Substitutions in a minibinder against ATP synthase subunit delta

The target is ATP synthase subunit delta from Flavobacterium.

Target sequence: MSGTRATIRYAKAFLDLAISAGNEPEVYKDMALISSTINSNEELSSFIQNPTISVSLKQSALTEVFASATGLTKSLFRLLFENKRFEILADIVSQYVLMSDENNGFQVVTVTTAIAMDAVLEAKVSDKIKEFSDKKITIVNTIDPAIIGGFILRIGDKEYNASVANRLQVLKRELSN

Starting binder sequence: DEAIEILKLFLEILKILRKNKKVSLKDFRKLVRKFFKSNGHTFSPKQWNLLMSVYYEYSKRNR

All structures here are models of the binder with its target, and the outcomes are predicted from them rather than measured.

Round 1 makes the substitution Phe10Gln in the binder's first helix, where the phenylalanine rests against target Phe47, Ala61 and Val65. The calculation strongly disfavors it and yields no reliable binding pose. Those target residues form a nonpolar surface, and a polar amide is probably a poor replacement for the ring that covers it.

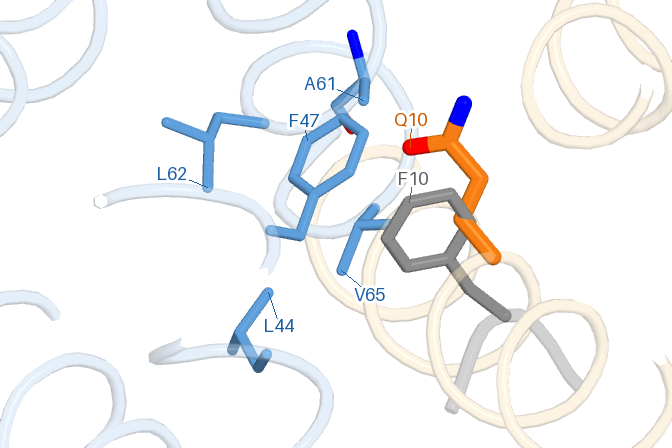
Phe10Gln, overlaid on the earlier pose, near target Phe47, Ala61 and Val65, with the old side chain gray, the new one orange and target residues blue. The close-ups each come from a single predicted structure, whose polar contacts are dashed; the description keeps to bonds found in a majority of the models.

Round 2 tries Leu14His, one turn along the same helix. The leucine contacts target Glu43, Leu44 and Phe47. The predicted effect is strongly negative, and the binder cannot be placed with confidence. A flat, polar imidazole may be unable to fill the space that a branched hydrocarbon occupies here.

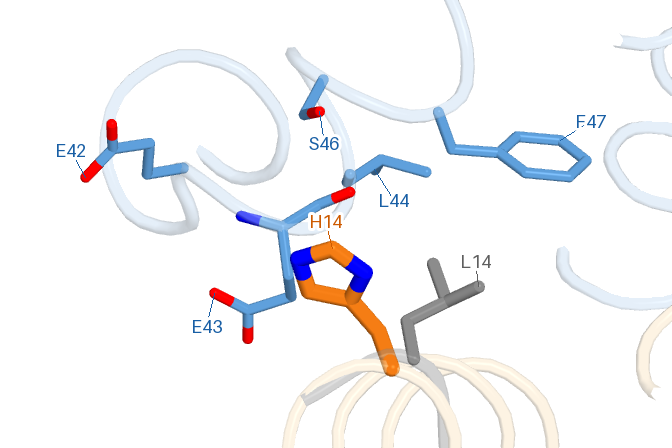
Leu14His, overlaid on the earlier pose, near target Glu43, Leu44 and Phe47.

Round 3 turns to the binder's third helix with Val54Leu, at a valine that touches target Leu57. This variant is predicted to bind more weakly. The leucine keeps that contact and reaches target Phe47, but binder Lys46 loses its salt bridge to target Glu64, and binder Ser53 parts from Leu57. The extra bulk may shift the helix, so that a local gain costs contacts elsewhere.

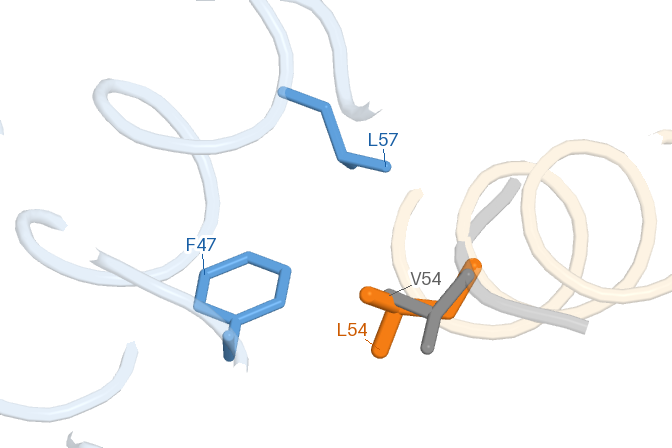
Val54Leu with target Phe47 and Leu57.

Round 4 substitutes Phe10Val, again replacing the ring that meets target Phe47, Ala61 and Val65. The variant is heavily disfavored by the calculation, with no dependable pose. Valine is nonpolar, so polarity cannot be the whole story at this position. Both valine and glutamine lack the broad aromatic face, which suggests that size and shape matter.

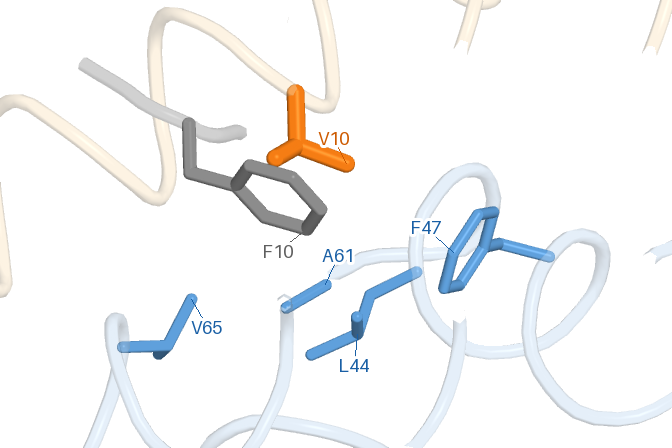
Phe10Val with target Leu44, Phe47, Ala61 and Val65.

Round 5 combines Lys15Tyr in the first helix with Tyr58Trp in the third. The lysine lies against target Glu43, and the original tyrosine against target Phe47 and Ile53. Predicted binding is much weaker, and the model settles on no clear arrangement. Removing a positive charge beside a glutamate could hurt, as could enlarging the ring, but this round cannot separate them.

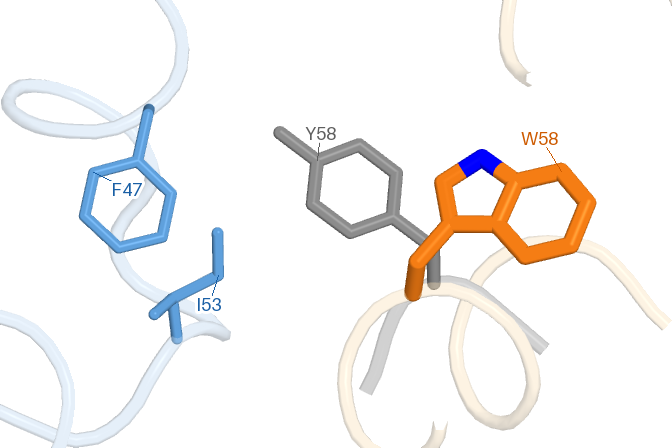
Tyr58Trp from the paired substitution, overlaid on the earlier pose, with target Phe47 and Ile53.

Round 6 makes Tyr58Trp alone, changing only the residue against target Phe47 and Ile53. The predicted effect is again strongly negative, without a trustworthy pose. Tryptophan is therefore enough to cause a large loss, perhaps because its fused rings do not fit where tyrosine does. The effect of Lys15Tyr by itself remains unknown.

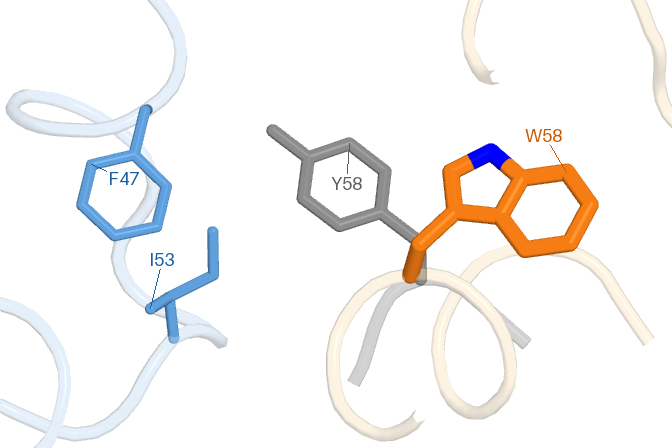
Tyr58Trp, overlaid on the earlier pose, with target Phe47 and Ile53.

Round 7 introduces Ala3Met near the start of the first helix, where alanine only grazes target Val65 and Ser68. The calculation favors the substitution, and the variant becomes the running best. Methionine lies against target Phe66 and Ser68, apparently reaching a loop that alanine is too short to engage well.

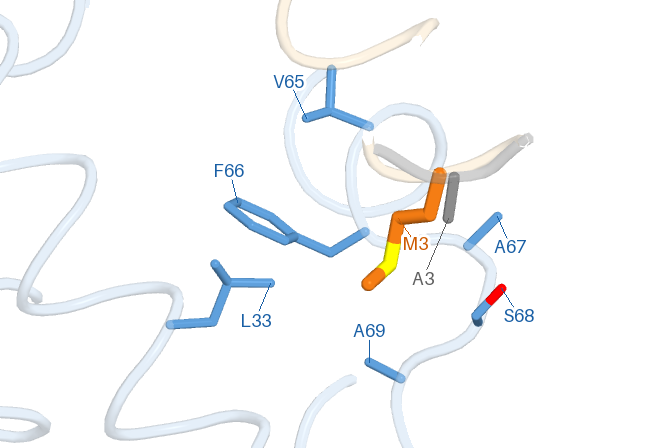
Ala3Met with target Val65, Phe66, Ala67 and Ser68.

Round 8, with Met3 carried forward, pairs Leu11Ala and Leu50Asp. Leu11 in the first helix touches target Asn41 and Leu44, while Leu50 in the third touches target Ser60, Ala61 and Glu64. The pair is predicted to bind far more weakly, and no convincing complex emerges. Alanine removes nonpolar surface and aspartate brings a negative charge toward Glu64, so either or both could be responsible.

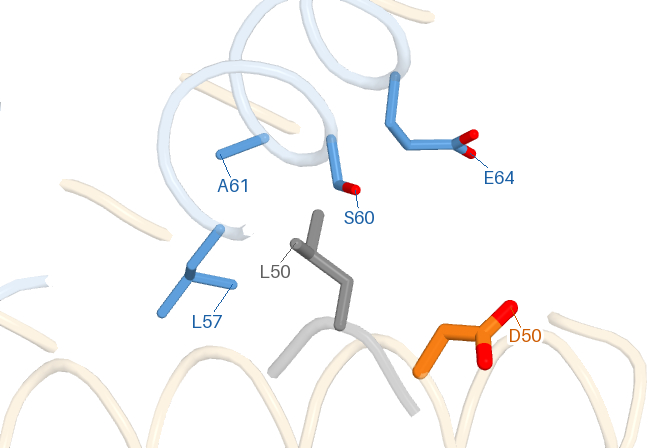
Leu50Asp, overlaid on the earlier pose, with target Leu57, Ser60, Ala61 and Glu64.

Round 9 tests Leu14Met at the leucine beside target Glu43, Leu44 and Phe47. Although the exchange is chemically conservative, it is strongly disfavored by the calculation and leaves the pose uncertain. Methionine is nonpolar but unbranched and more flexible. Taken with the histidine result, this suggests that the site depends on leucine's particular shape.

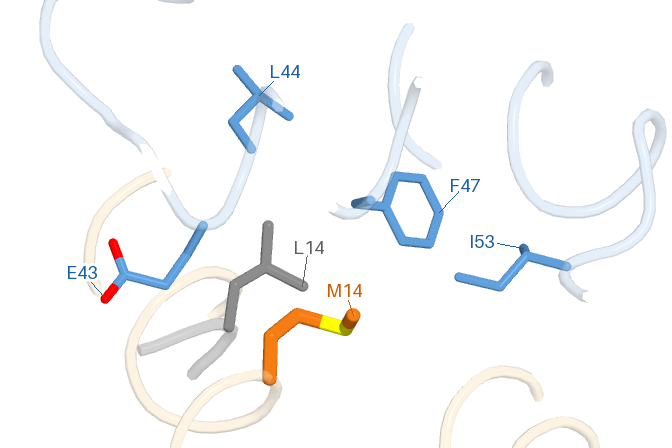
Leu14Met with target Glu43, Leu44, Phe47 and Ile53.

Round 10 repeats Leu14His, now in the design carrying Met3, with the leucine still facing target Glu43, Leu44 and Phe47. Once more the predicted effect is strongly negative and no reliable pose is found. The gain at position 3 evidently does not make up for losing this leucine.

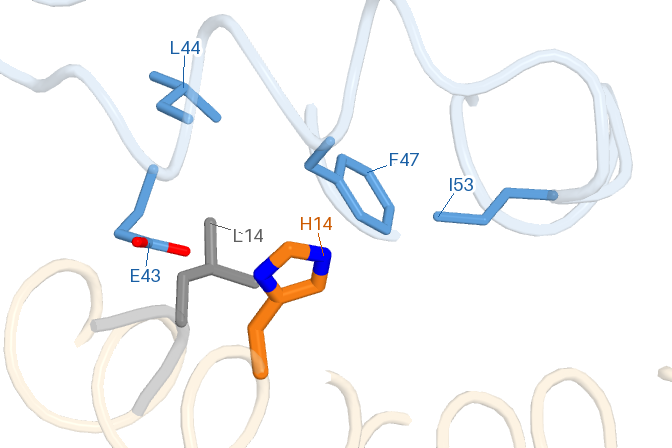
Leu14His with target Glu43, Leu44, Phe47 and Ile53.

Round 11 makes Leu7Arg in the first helix, where leucine contacts target Thr37, Val65 and Phe66. The variant is predicted to bind more tightly and becomes the running best, with Met3 and Arg7. Arginine gives up Thr37 but stays against Val65 and Phe66, and it hydrogen bonds to the Val65 backbone. Its hydrocarbon stem probably does part of leucine's job while the side chain adds a polar anchor. Meanwhile, binder Met3 trades target Phe66 for Ala67, and binder Ser53 slips away from target Leu57.

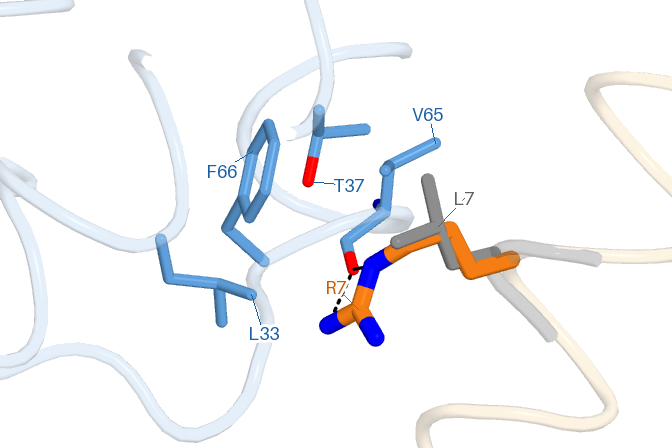
Leu7Arg with target Leu33, Thr37, Val65 and Phe66.

Round 12 tries Met3Asn, replacing a methionine that now rests against target Ala67. The predicted effect is essentially neutral, and the running best keeps methionine. Asparagine also touches Ala67, so with Arg7 present this position does not seem to need a long nonpolar side chain.

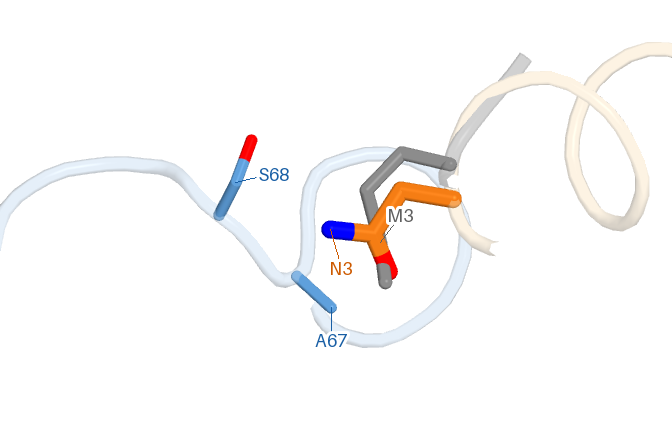
Met3Asn with target Ala67 and Ser68.

Round 13 substitutes Lys34Gln in the binder's second helix, at a lysine with no lasting target contact. Predicted binding is about the same, and the substitution is not kept. Glutamine makes no lasting contact either, as might be expected for a position away from the interface.

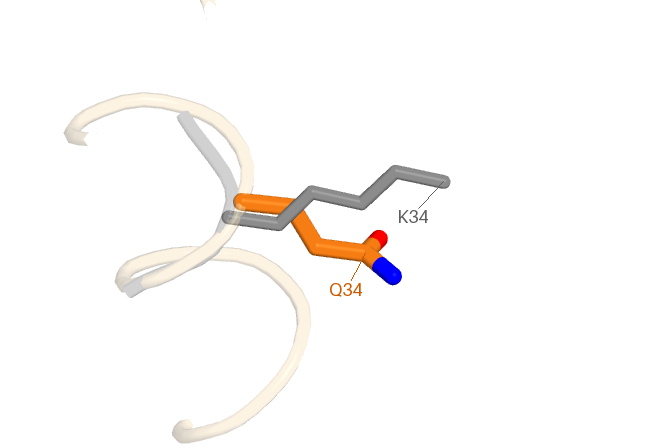
Lys34Gln, with no target residue close enough to be drawn.

Round 14 makes Ser53Leu in the third helix, where serine only brushes target Leu57. The calculation disfavors it. The new leucine does make fuller contact with Leu57, so the contacts do not explain the loss. An added nonpolar contact is no guarantee of a better prediction.

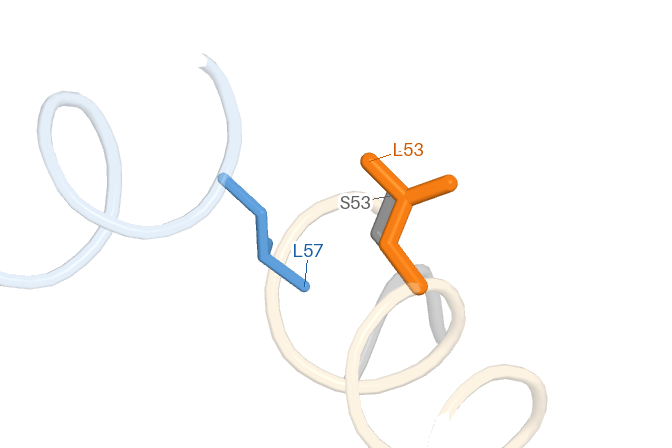
Ser53Leu with target Leu57.

Round 15 tests Leu11Ile, exchanging the leucine against target Asn41 and Leu44 for its isomer. The calculation shows no clear preference, and the running best stands. Isoleucine retains Asn41 but not Leu44, which binder Phe10 now touches. Binder Arg7 gains target Thr37, while binder Arg18 loses target Glu43 and Ser46. These gains and losses may roughly cancel.

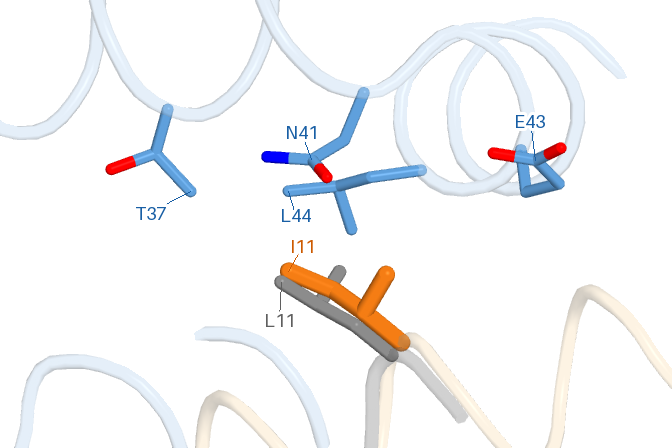
Leu11Ile with target Thr37, Asn41, Glu43 and Leu44.

Round 16 combines Lys46Arg and Arg61Ala, both in the third helix. In the running best, Lys46 has only slight contact with target Glu64, and Arg61 with target Asn50 and Thr52. The predicted effect is strongly negative, with no credible pose. Such light contacts do not account for so large a loss, and neither substitution can be singled out.

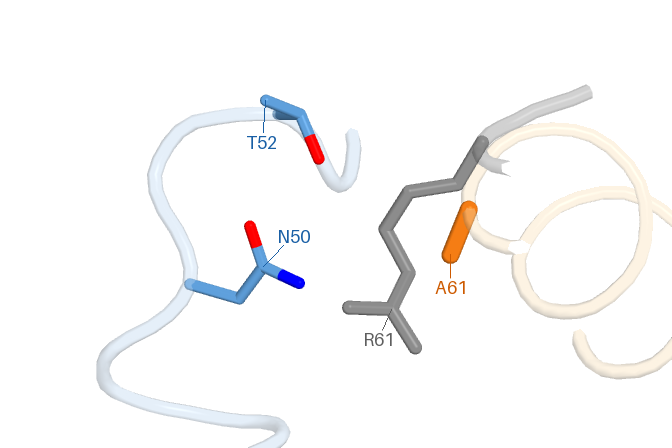
Arg61Ala, overlaid on the earlier pose, with target Asn50 and Thr52.

Round 17 pairs Leu11Ile with Arg18Lys in the first helix. The leucine meets target Asn41 and Leu44, and the arginine meets target Glu43 and Ser46. Predicted binding hardly changes, and neither substitution is carried forward. Isoleucine again keeps Asn41, with binder Arg7 picking up target Thr37 and binder Phe10 picking up Leu44. Lysine only skims target Glu42 and Ser46. Since Leu11Ile alone is also neutral, Arg18Lys appears to cost little in this setting, perhaps because it preserves the charge.

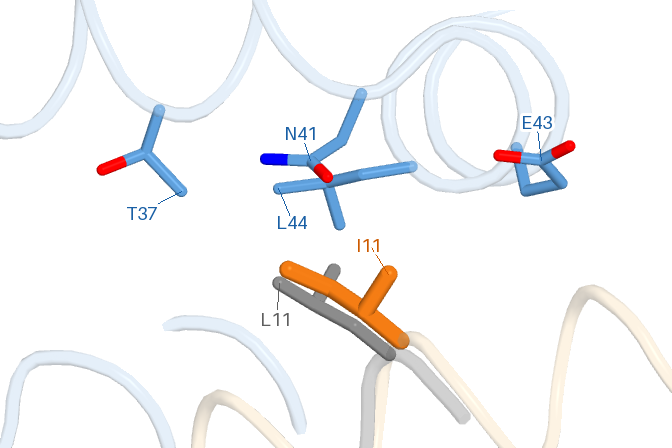
Leu11Ile from the paired substitution, with target Thr37, Asn41, Glu43 and Leu44.

Round 18 joins Leu14Met to Ser53Arg. Leu14 sits against target Glu43, Leu44 and Phe47, and Ser53 is in faint contact with target Leu57. This variant is predicted to bind much more weakly. Methionine keeps leucine's partners, and the new arginine touches Leu57 and hydrogen bonds to target Ser56 and Ser60. However, binder Phe10 loses Phe47, and binder Arg7 loses target Phe66. Leu14Met is a likely contributor, given its large loss in round 9, though the effect of Ser53Arg alone is unknown.

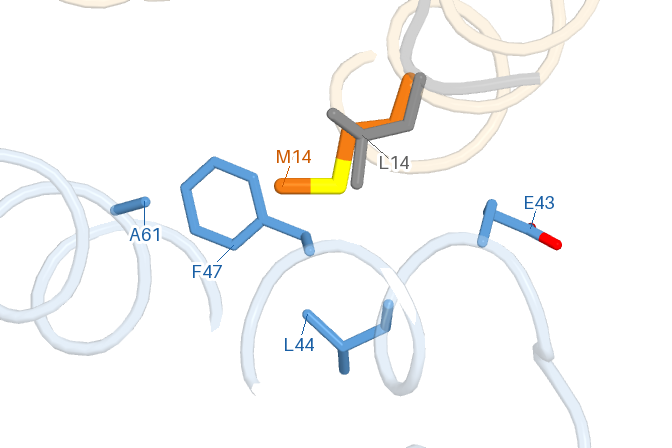
Leu14Met from the paired substitution, with target Glu43, Leu44, Phe47 and Ala61.

Round 19 combines Met3Asn and Ile6Phe in the first helix. Met3 rests against target Ala67, while Ile6 scarcely reaches target Glu64. The pair is favored by the calculation and becomes the running best. Phenylalanine lies against target Glu64 and Val65, and asparagine hydrogen bonds to the backbone of Val65 and Ala67. Met3Asn alone is neutral and lacks these bonds, so the ring may both add contact and help position the asparagine. Without a test of Ile6Phe alone, the gain belongs to the pair.

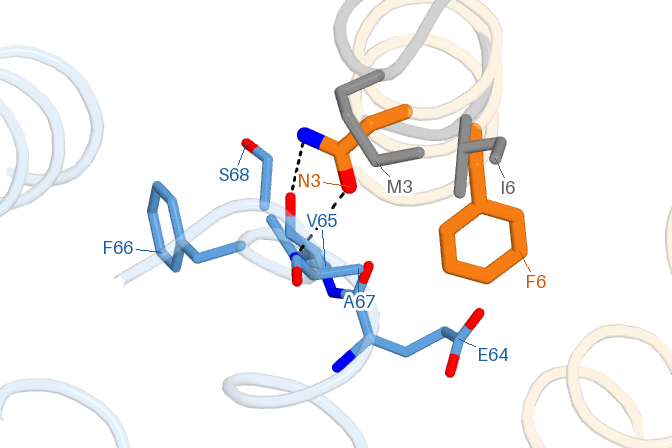
Met3Asn and Ile6Phe with target Glu64, Val65, Phe66, Ala67 and Ser68.

The best design overall differs from the start by Ala3Asn, Ile6Phe and Leu7Arg. It is predicted to bind much more tightly than the starting binder, with a confidently modeled interface.

Final binder sequence: DENIEFRKLFLEILKILRKNKKVSLKDFRKLVRKFFKSNGHTFSPKQWNLLMSVYYEYSKRNR

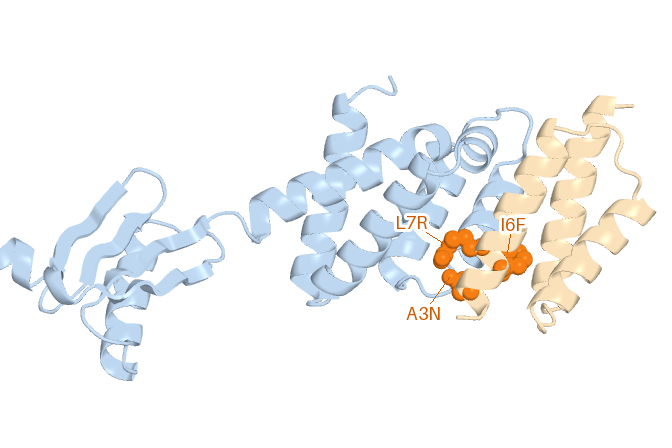
The whole final complex, with the target pale blue, the binder pale orange and side chains that differ from the start as orange spheres.

For this target, the predictions favor a closely fitted nonpolar center around target Phe47. The binder supplies it with a phenylalanine ring at position 10, a branched leucine at 14 and a tyrosine at 58. Valine is preferred to leucine at binder position 54, while position 11 accepts leucine or isoleucine. Binder Leu50 covers target Ser60, Ala61 and Glu64, though its importance is not tested separately.

Around target Glu64 to Ala67, the predictions favor combining side-chain contact with hydrogen bonds to the target backbone, through binder Arg7 and the pairing of Asn3 with Phe6. The final model also matches the target's acidic residues. Binder Lys15 and Arg18 lie against Glu43, Arg18 forms a salt bridge with Glu42, and binder Lys46 and Gln47 engage Glu64 through a salt bridge and a hydrogen bond, respectively.

The predictions argue against smaller or polar residues at binder position 10, histidine or methionine at 14, tryptophan at 58, and leucine at 53 or 54. They also disfavor Leu11Ala with Leu50Asp, and Lys46Arg with Arg61Ala. Overall, they favor preserving the shapes at the center of the interface and adding contacts where the start of the binder's first helix meets the target.